The target is the bacterial small ribosomal subunit protein bS20.

Target sequence: MTQVPEVIEIPNIRSAEKRMRQNEKRWRLNRTRKIALKSVIRQIRLHLASQDKESARSLLPELAQAADKAARHHTIHKNKASRIKSRWTKKVESL

Starting antibody Fv, numbered sequentially along each chain: VH: EVQLQQSGAELVKPGASVKLSCTASGFTLTNYWMHWVKQRPEQGLEWIGRIYPEYGWIKYDPKFQGKATITADTSSNSAYLQLSSLTSEDTAVYYCSREDPLYGLLYWGQGTLVTVSA VL: DIQMTQSPSSLSASLGGKVTITCKASQDIRQGLAWYQHKPGKGPRLLIHYADELAPGIPSRFSGSGSGRDYSFSISNLEPEDIATYYCLQYFPGYTFGGGTKLEIK

A model of the two together, with the target as the first chain:
């Protein structure tokens, strides 16, 4: 049995502060996922520029994992994740 | 925990061959580039070559073509470096390393000393 | 293929000081460059990758910079544990270590 409730404004203030902290955490996680995806893409570009098809191909599973993780957590749309995987696979295989 | 355990020190005669091992624990080496690096005090670190075990892709530094043979055995989760026609120039510590897709040569074995002496 | 010229070959510095080591590539390597610490009896330790990004667990007193062919690596607030040999490694394309720099703390 709960005690007599406190002034109603205190619970609303605490709820708003909790939502702000959660939103900041989500923003940081989304940025981290975008940075990880960009890092893999940067590496693939580096290897394509050096004509190193094998190194680029070895990164395609990592690219797929990073893109799918970003889509699963709504950092990017699933259609964008599919385009990223397809387009970079084509670029690597056409080398 | 990613770990690479290398075989013990070798004392070998000129003209012989030696095969060094690097056994992975905490991961399976099948889908990782495995590298070999030579370390001599006066020459510093020298890259020997690498292998991608799943597809058998192998690349050597030109200086080590004909000297080094890199192989892998996924059933034992191990990579190998064979050095042939040993000379005093081959006396060195040999390291294996697992490439990390984001950080490059991040994980290293403890090294194996090979001493070539008559 | 790509040659890496690392300077100096050795250097000596005081505790708490700062040192800078350079590597010059024979061609543009597009920041495909790493810095390693090597101590006897241990495998090399990755400090910096992509020319200026810290590896996991590496303190910020280590830093890297550069682009094109010219790269620098610095250690500030030198500690006794920093006694080691340091190497750059270019990895675009191929793999080429610099000649190394032996650091002594006096």
């Amino acid at each position: 049995m709960t005690q007599v409730p406190e002034v109603i404004e205190i619970p609303n203030i605490r709820s708003a502060e909790k939502r702000m902290r959660q939103n900041e955490k989500r923003w940081r996680l989304n940025r981290t996922r975008k940075i990880a995806l960009k890092s893999v893409i940067r590496q693939i570009r580096l290897h394509l520029a050096s004509q190193d098809k094998e190194s680029a191909r070895s990164l395609l599973p990592e690219l797929a994992q990073a893109a799918d993780k970003a889509a699963r957590h709504h950092t990017i749309h699933k259609n964008k994740a599919s385009r990223i995987k397809s387009r970079w696979t084509k670029k690597v295989e056409s080398l | 925990e990613v770990q690479l355990q290398q075989s013990g020190a070798e004392l070998v005669k000129p003209g012989a061959s030696v095969k060094l091992s690097c056994t992975a624990s905490g991961f399976t080496l099948t889908n990782y580039w495995m590298h070999w690096v030579k370390q001599r005090p006066e020459q510093g670190l020298e890259w020997i070559g690498r292998i991608y075990p799943e597809y058998g892709w192998i690349k050597y530094d030109p200086k080590f073509q004909g000297k080094a043979t890199i192989t892998a055995d996924t059933s034992s989760n191990s990579a190998y470096l064979q050095l042939s026609s040993l000379t005093s120039e081959d006396t060195a510590v040999y390291y294996c390393s697992r490439e990390d897709p984001l950080y490059g040569l991040l994980y290293w074995g403890q090294g194996t000393l090979v001493t070539v002496s008559a | 293929d790509i040659q890496m010229t690392q300077s100096p070959s050795s250097l000596s510095a005081s505790l708490g000081g700062k040192v800078t080591i350079t590597c010059k590539a024979s061609q543009d390597i597009r920041q495909g460059l790493a810095w390693y610490q090597h101590k006897p009896g241990k495998g090399p330790r990755l400090l910096i990758h992509y020319a200026d990004e810290l590896a996991p667990g590496i303190p910020s007193r280590f830093s890297g910079s550069g682009s094109g062919r010219d790269y620098s690596f610095s250690i500030s607030n030198l500690e006794p544990e920093d006694i080691a040999t340091y190497y750059c490694l270019q990895y675009f394309p191929g793999y080429t270590f610099g000649g190394g720099t032996k650091l002594e703390i006096k």

All structures and effects on binding described here are computed predictions, not measurements.

The first design is heavy L29I + light R30H. Heavy Leu29 makes no steady target contact, and light Arg30 only grazes target Leu46 and Ala49. The pair is predicted to improve binding and becomes the current lead. Heavy Ile29 stays out of contact, while light His30 rests against target Leu46. A compact ring may suit that nonpolar spot better than a long charged chain, though light Glu53 loses its salt bridge to target Arg42.

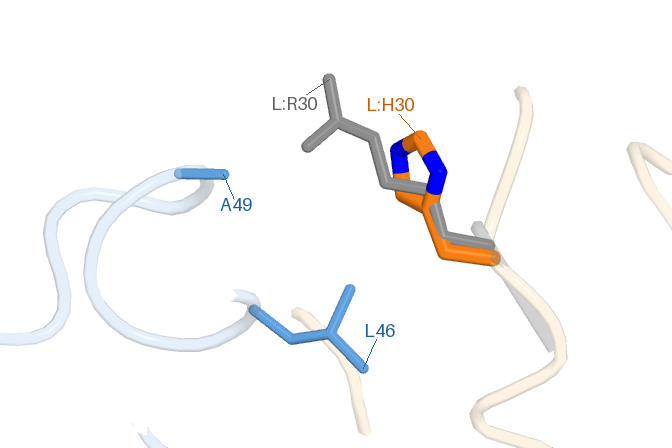
Light R30H beside target Leu46 and Ala49, with the old side chain gray, the new one orange and target residues blue. Only one of the repeated predictions is pictured each time, with dashes for its possible hydrogen bonds; some don't hold up in repeat predictions, and the text doesn't count them.

Next comes heavy Y55W + light F92M. Heavy Tyr55 has no lasting contact, and light Phe92 lies against target Leu46 and His47. This is expected to hurt, and the lead stays. Heavy Trp55 reaches target Ser58, and light Met92 adds target Gln43 to the old partners, so these added contacts do not explain the result.

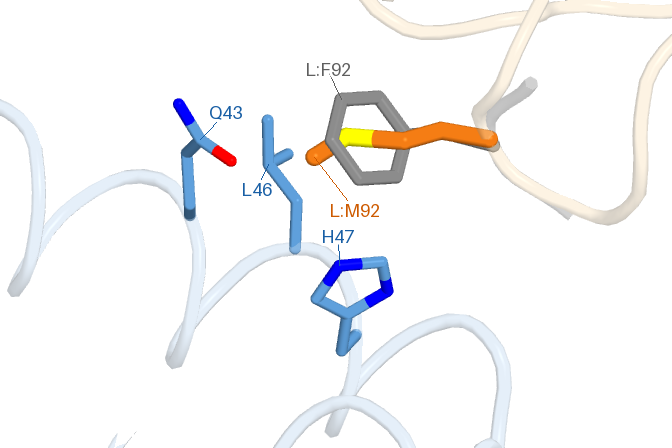
Light F92M with target Gln43, Leu46 and His47.

In heavy R50L + light P93S, heavy Arg50 gives up a salt bridge to target Asp52 and a hydrogen bond to target Ser55, while light Pro93 had leaned on target Ser50. The design is predicted to bind far worse and is dropped. No reliable pose emerges. Leucine can make neither polar bond, and serine may loosen the light-chain loop.

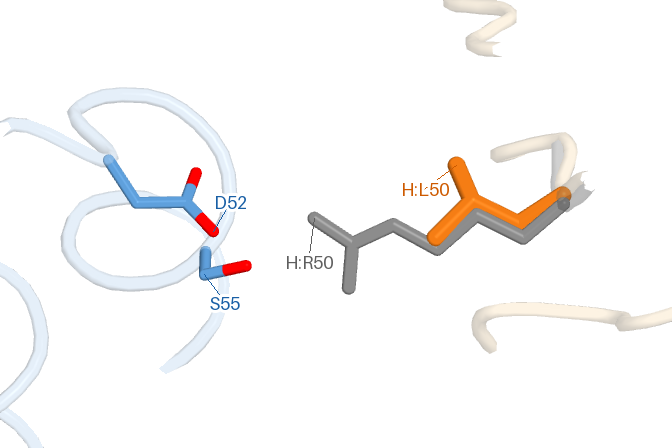
Heavy R50L overlaid on the earlier pose, near target Asp52 and Ser55.

Heavy W33Q + P101T + L102Y replaces Trp33, which covers target Glu54 and Ser58 and hydrogen-bonds to the latter; Pro101, which meets target Glu62 and bonds through its backbone to target Gln43; and Leu102, which brushes target Ser39, Val40 and Gln43. The set is predicted to be very harmful and is discarded. Its placement is uncertain, perhaps because a broad ring and a loop-stiffening proline go together.

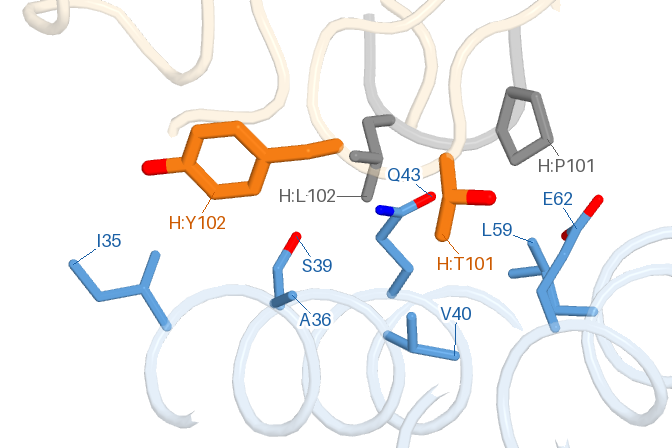
Heavy P101T + L102Y near target Ser39, Val40, Gln43 and Glu62.

Light Q31K + F92L changes a glutamine that skims target Arg42 and the phenylalanine on target Leu46 and His47. It is expected to help and becomes the current lead. Light Leu92 keeps both partners, and light Lys31 has no steady one. Elsewhere, heavy Leu102 gains target Val40, light Tyr50 trades target Gln43 for Leu46, and light Glu53 regains target Arg42, while light His30 eases off target Leu46. The benefit may come from this resettling.

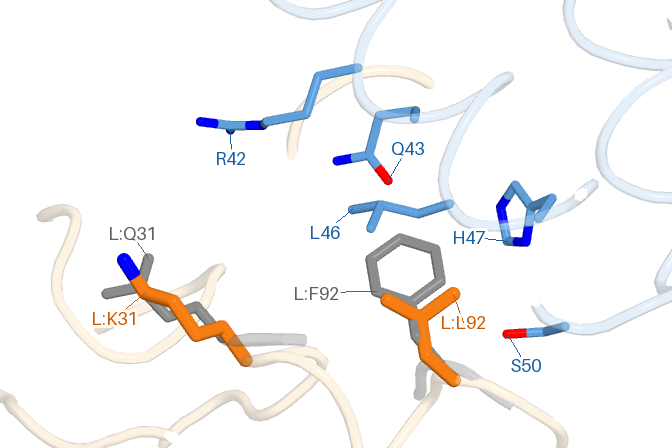
Light Q31K + F92L with target Arg42, Leu46 and His47.

Heavy L102R + light P93E introduces two charges. Heavy Leu102 sits on target Ser39 and Val40, with a backbone hydrogen bond to target Gln43, and light Pro93 touches target Ser50. The pair is predicted to impair binding severely and is not kept. The model cannot place it confidently; arginine is plausibly a poor match for the small, uncharged patch at target Val40.

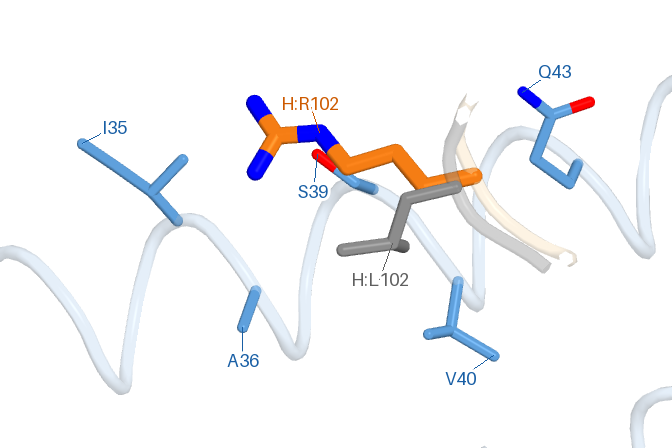
Heavy L102R overlaid on the earlier pose, near target Ser39, Val40 and Gln43.

Light E53D + L92Q alters the glutamate paired with target Arg42 and the leucine against target Leu46 and His47. It is expected to hurt greatly, so the lead stands. There is no dependable pose. Aspartate may be too short for the salt bridge, and glutamine too polar for target Leu46.

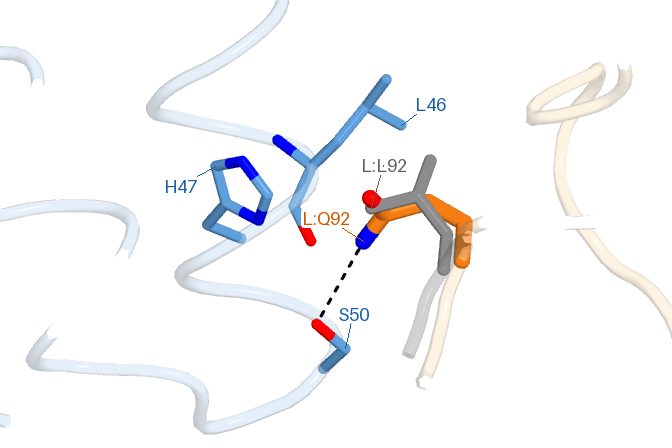
Light L92Q with target Leu46, His47 and Ser50.

With light Y50R + P93L, the outgoing tyrosine lies across target Arg42 and Leu46, and the proline adjoins target Ser50. This design is predicted to bind much worse and is set aside. It finds no settled position, possibly because it swaps an aromatic face for a positive charge next to target Arg42.

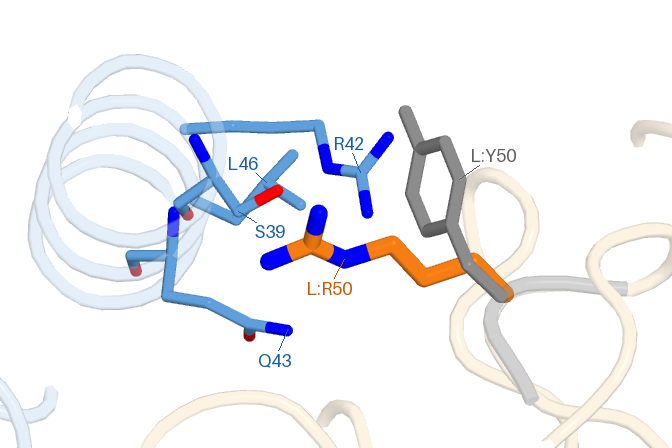
Light Y50R overlaid on the earlier pose, near target Arg42 and Leu46.

Heavy Y52A + light H30D + L92W follows. Heavy Tyr52 rests on target Ser58, light His30 grazes target Leu46, and light Leu92 meets target Leu46 and His47. The combination is predicted to be very harmful and goes no further. The pose is unreliable: alanine may leave a gap, while aspartate brings charge and tryptophan bulk to the area around target Leu46.

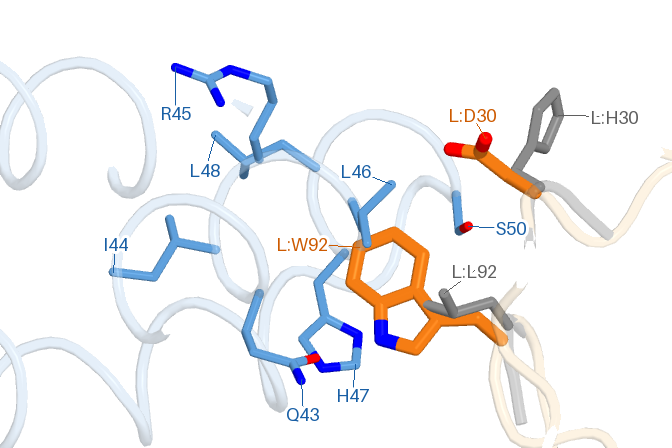
Light H30D + L92W overlaid on the earlier pose, near target Leu46, His47 and Ser50.

Heavy R50T + P101A shortens the arginine bonded to target Asp52 and Ser55 and removes the proline against target Glu62. It is predicted to impair binding sharply, leaving the lead in place. The binder shifts: heavy Thr50 has no steady partner, heavy Ala101 scarcely reaches target Glu62, and heavy Leu102 loses target Val40. As with leucine at heavy 50, the missing salt bridge is a likely contributor.

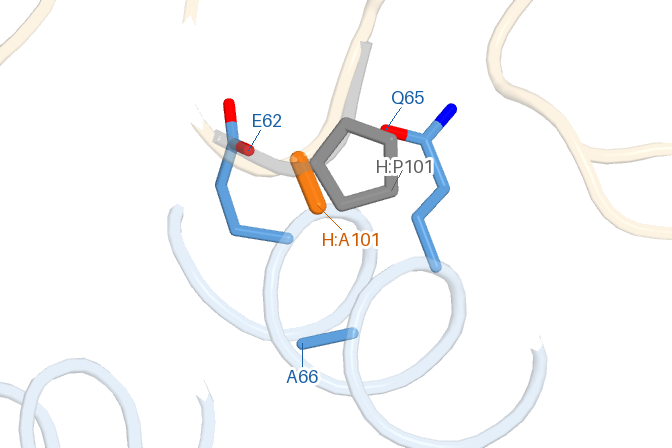
Heavy P101A near target Glu62, with the old binder overlaid on the new pose.

Light L92F + P93K + G94S rewrites part of CDR-L3, where Leu92 contacts target Leu46 and His47, Pro93 contacts target Ser50, and Gly94 has no stable contact. The design is predicted to bind better and becomes the current lead. The restored light Phe92 spans target Leu46, Ala49 and Ser50 and makes a backbone hydrogen bond to that serine. Light Lys93 only brushes target Ser50, light Ser94 stays clear, and light Tyr91 takes over target Leu46 from light Tyr50. Replacing the proline and glycine may reshape the loop to seat its rings better, though no substitution is isolated.

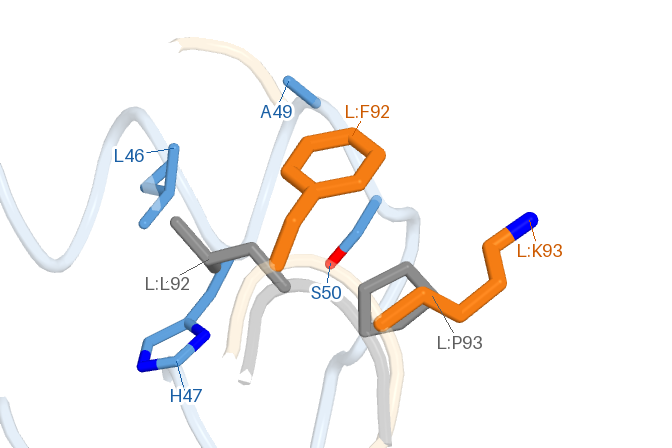
Light L92F + P93K with target Leu46, His47, Ala49 and Ser50.

Heavy K59V + L102D + light Y91G replaces, respectively, a lysine salt-bridged to target Asp52, the leucine on target Ser39 and Val40, and the tyrosine on target Leu46. It is expected to hurt badly and is dropped. No trustworthy pose results, probably because an ion pair and nonpolar packing are sacrificed together.

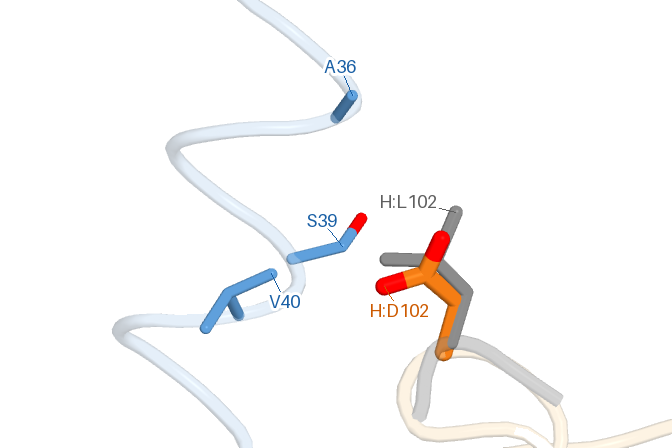
Heavy L102D overlaid on the earlier pose, near target Ala36, Ser39 and Val40.

Heavy R50K + L102P + light Y91R changes the residues contacting, in turn, target Asp52 and Ser55, Ser39 and Val40, and Leu46. It is predicted to bind worse, and the lead holds. The binder sits differently, with heavy Lys50 hydrogen-bonded to target Ser58 and both heavy Pro102 and light Arg91 just reaching target Glu62. Keeping the charge at heavy 50 is apparently not enough to hold the pose amid these changes.

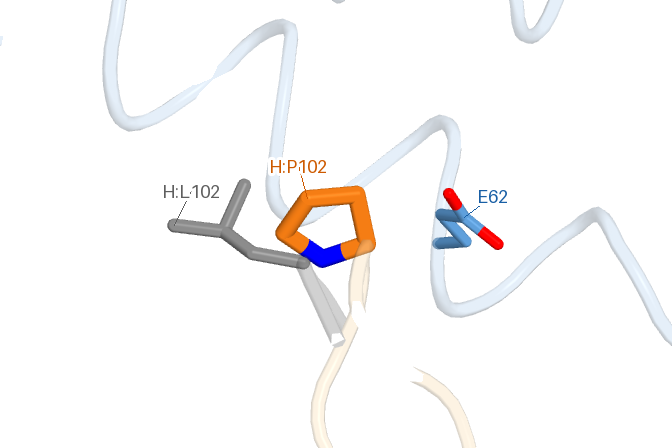
Heavy L102P near target Glu62, with the old binder overlaid on the new pose.

Heavy L102A + light Y91R again alters the leucine on target Ser39 and Val40 and the tyrosine on target Leu46. The pair is predicted to be very harmful and is not retained. Its placement is unresolved, and reduced cover over both nonpolar patches may be why.

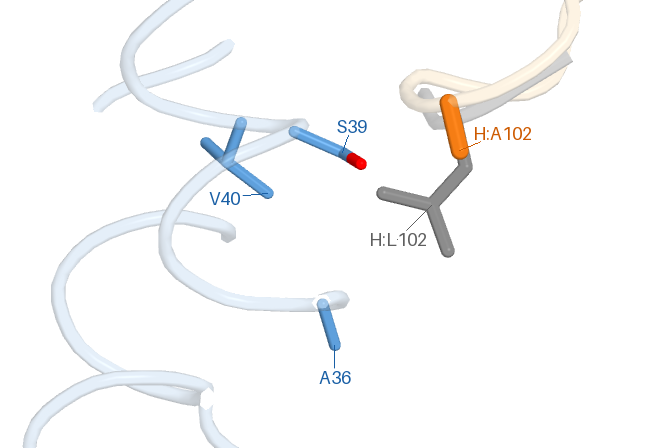
Heavy L102A overlaid on the earlier pose, near target Ala36, Ser39 and Val40.

Heavy Y52F + light E53Q takes the hydroxyl from the ring on target Ser58 and the charge from the partner of target Arg42. It is predicted to impair binding greatly and is discarded. The model offers no firm pose. The lost charge is one candidate, but the first design improved without that salt bridge, so the hydroxyl may matter too.

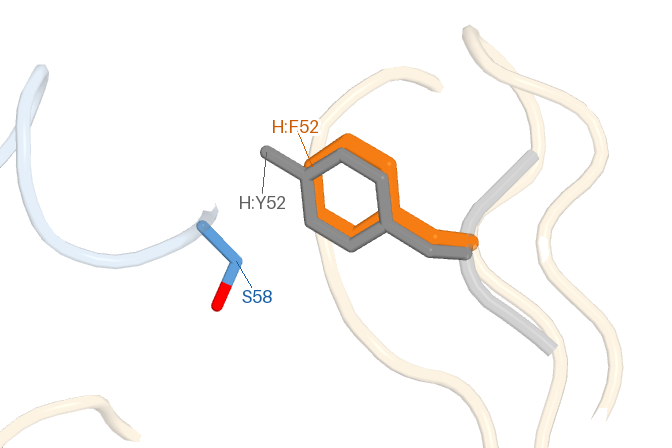
Heavy Y52F overlaid on the earlier pose, beside target Ser58.

In heavy W57V + L102I + light I29V, heavy Trp57 had covered target Glu54, Arg57 and Ser58, heavy Leu102 had met target Ser39 and Val40, and light Ile29 had skimmed target Leu46. The set is predicted to be harmless but no better, so the lead remains. Heavy Ile102 and light Val29 keep the old contacts, likely through similar shape and chemistry. Heavy Val57 retains only target Glu54, but heavy Tyr55 picks up target Arg57, which may compensate.

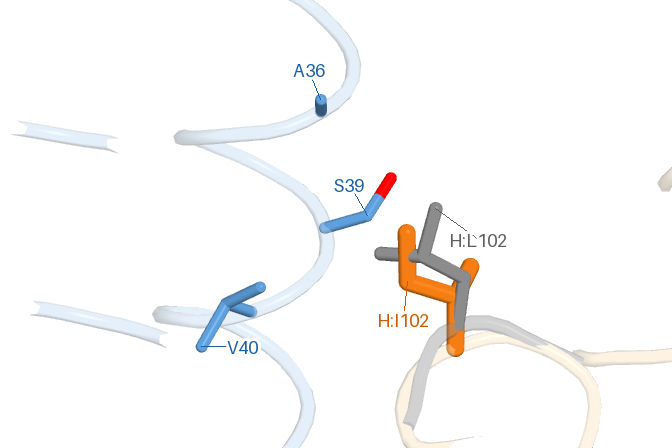
Heavy L102I with target Ala36, Ser39 and Val40.

Heavy Y52S + light F92Y changes the rings on target Ser58 and on target Leu46, Ala49 and Ser50, the second also backbone-bonded to that Ser50. It is expected to hurt substantially and is set aside. The pose is uncertain. Serine gives up the ring's surface, and the added hydroxyl at light 92 may fit poorly.

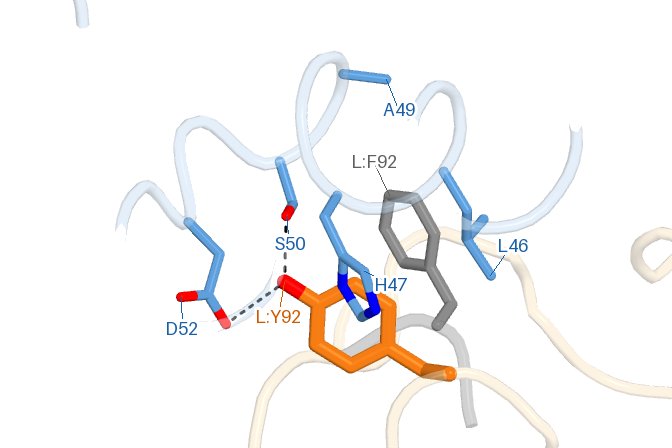
Light F92Y near target Leu46, Ala49, Ser50 and Asp52.

Light G32Y + Y50L replaces a glycine that grazes target Leu46 and the tyrosine against target Arg42. The design is predicted to bind far worse and is not kept. It lacks a credible pose; the new tyrosine may crowd target Leu46, while leucine offers target Arg42 no aromatic face.

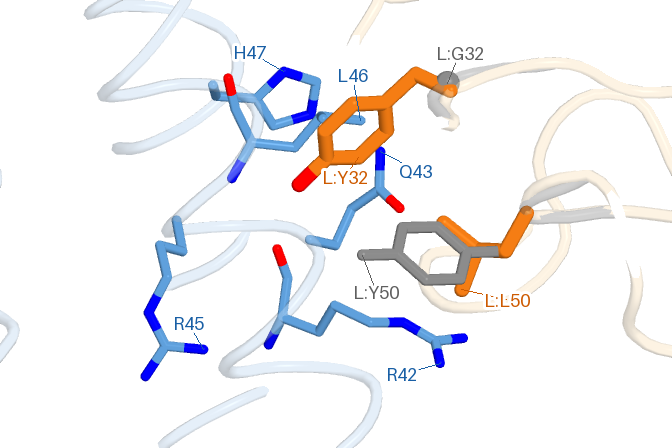
Light G32Y + Y50L overlaid on the earlier pose, near target Arg42 and Leu46.

The best design overall carries heavy L29I and light R30H + Q31K + P93K + G94S, with light Phe92 as it began. It is predicted to bind far better than the start, with a confidently modelled interface.

Its sequence: VH: EVQLQQSGAELVKPGASVKLSCTASGFTITNYWMHWVKQRPEQGLEWIGRIYPEYGWIKYDPKFQGKATITADTSSNSAYLQLSSLTSEDTAVYYCSREDPLYGLLYWGQGTLVTVSA VL: DIQMTQSPSSLSASLGGKVTITCKASQDIHKGLAWYQHKPGKGPRLLIHYADELAPGIPSRFSGSGSGRDYSFSISNLEPEDIATYYCLQYFKSYTFGGGTKLEIK

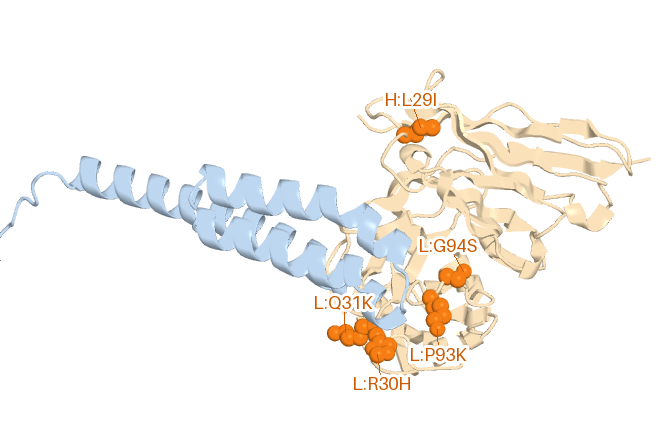
The whole complex, target pale blue and binder pale orange, with side chains that differ from the start as orange spheres.

On this largely helical site, the predictions favor nonpolar contacts flanked by matched charges. Target Leu46 and Ala49 suit light Phe92, with light Tyr91 also on that leucine; leucine at light 92 works in another loop context. Target Ser39 and Val40 suit leucine or isoleucine at heavy 102, with heavy Pro101 next door on target Glu62. Target Asp52 pairs with heavy Arg50 and Lys59, and target Arg42 with light Glu53 and the ring of light Tyr50. Around target Glu54 and Ser58, heavy Trp33 and Tyr52 are best retained, whereas heavy Trp57 can shrink to valine.

Because substitutions always came in groups, these preferences are inferences. The predictions disfavor removing the charge partners, stripping the central rings, or putting charge at heavy 102 or light 91. They favor tuning residues at the rim, especially in CDR-L1 and CDR-L3, while the main contacts stay in place.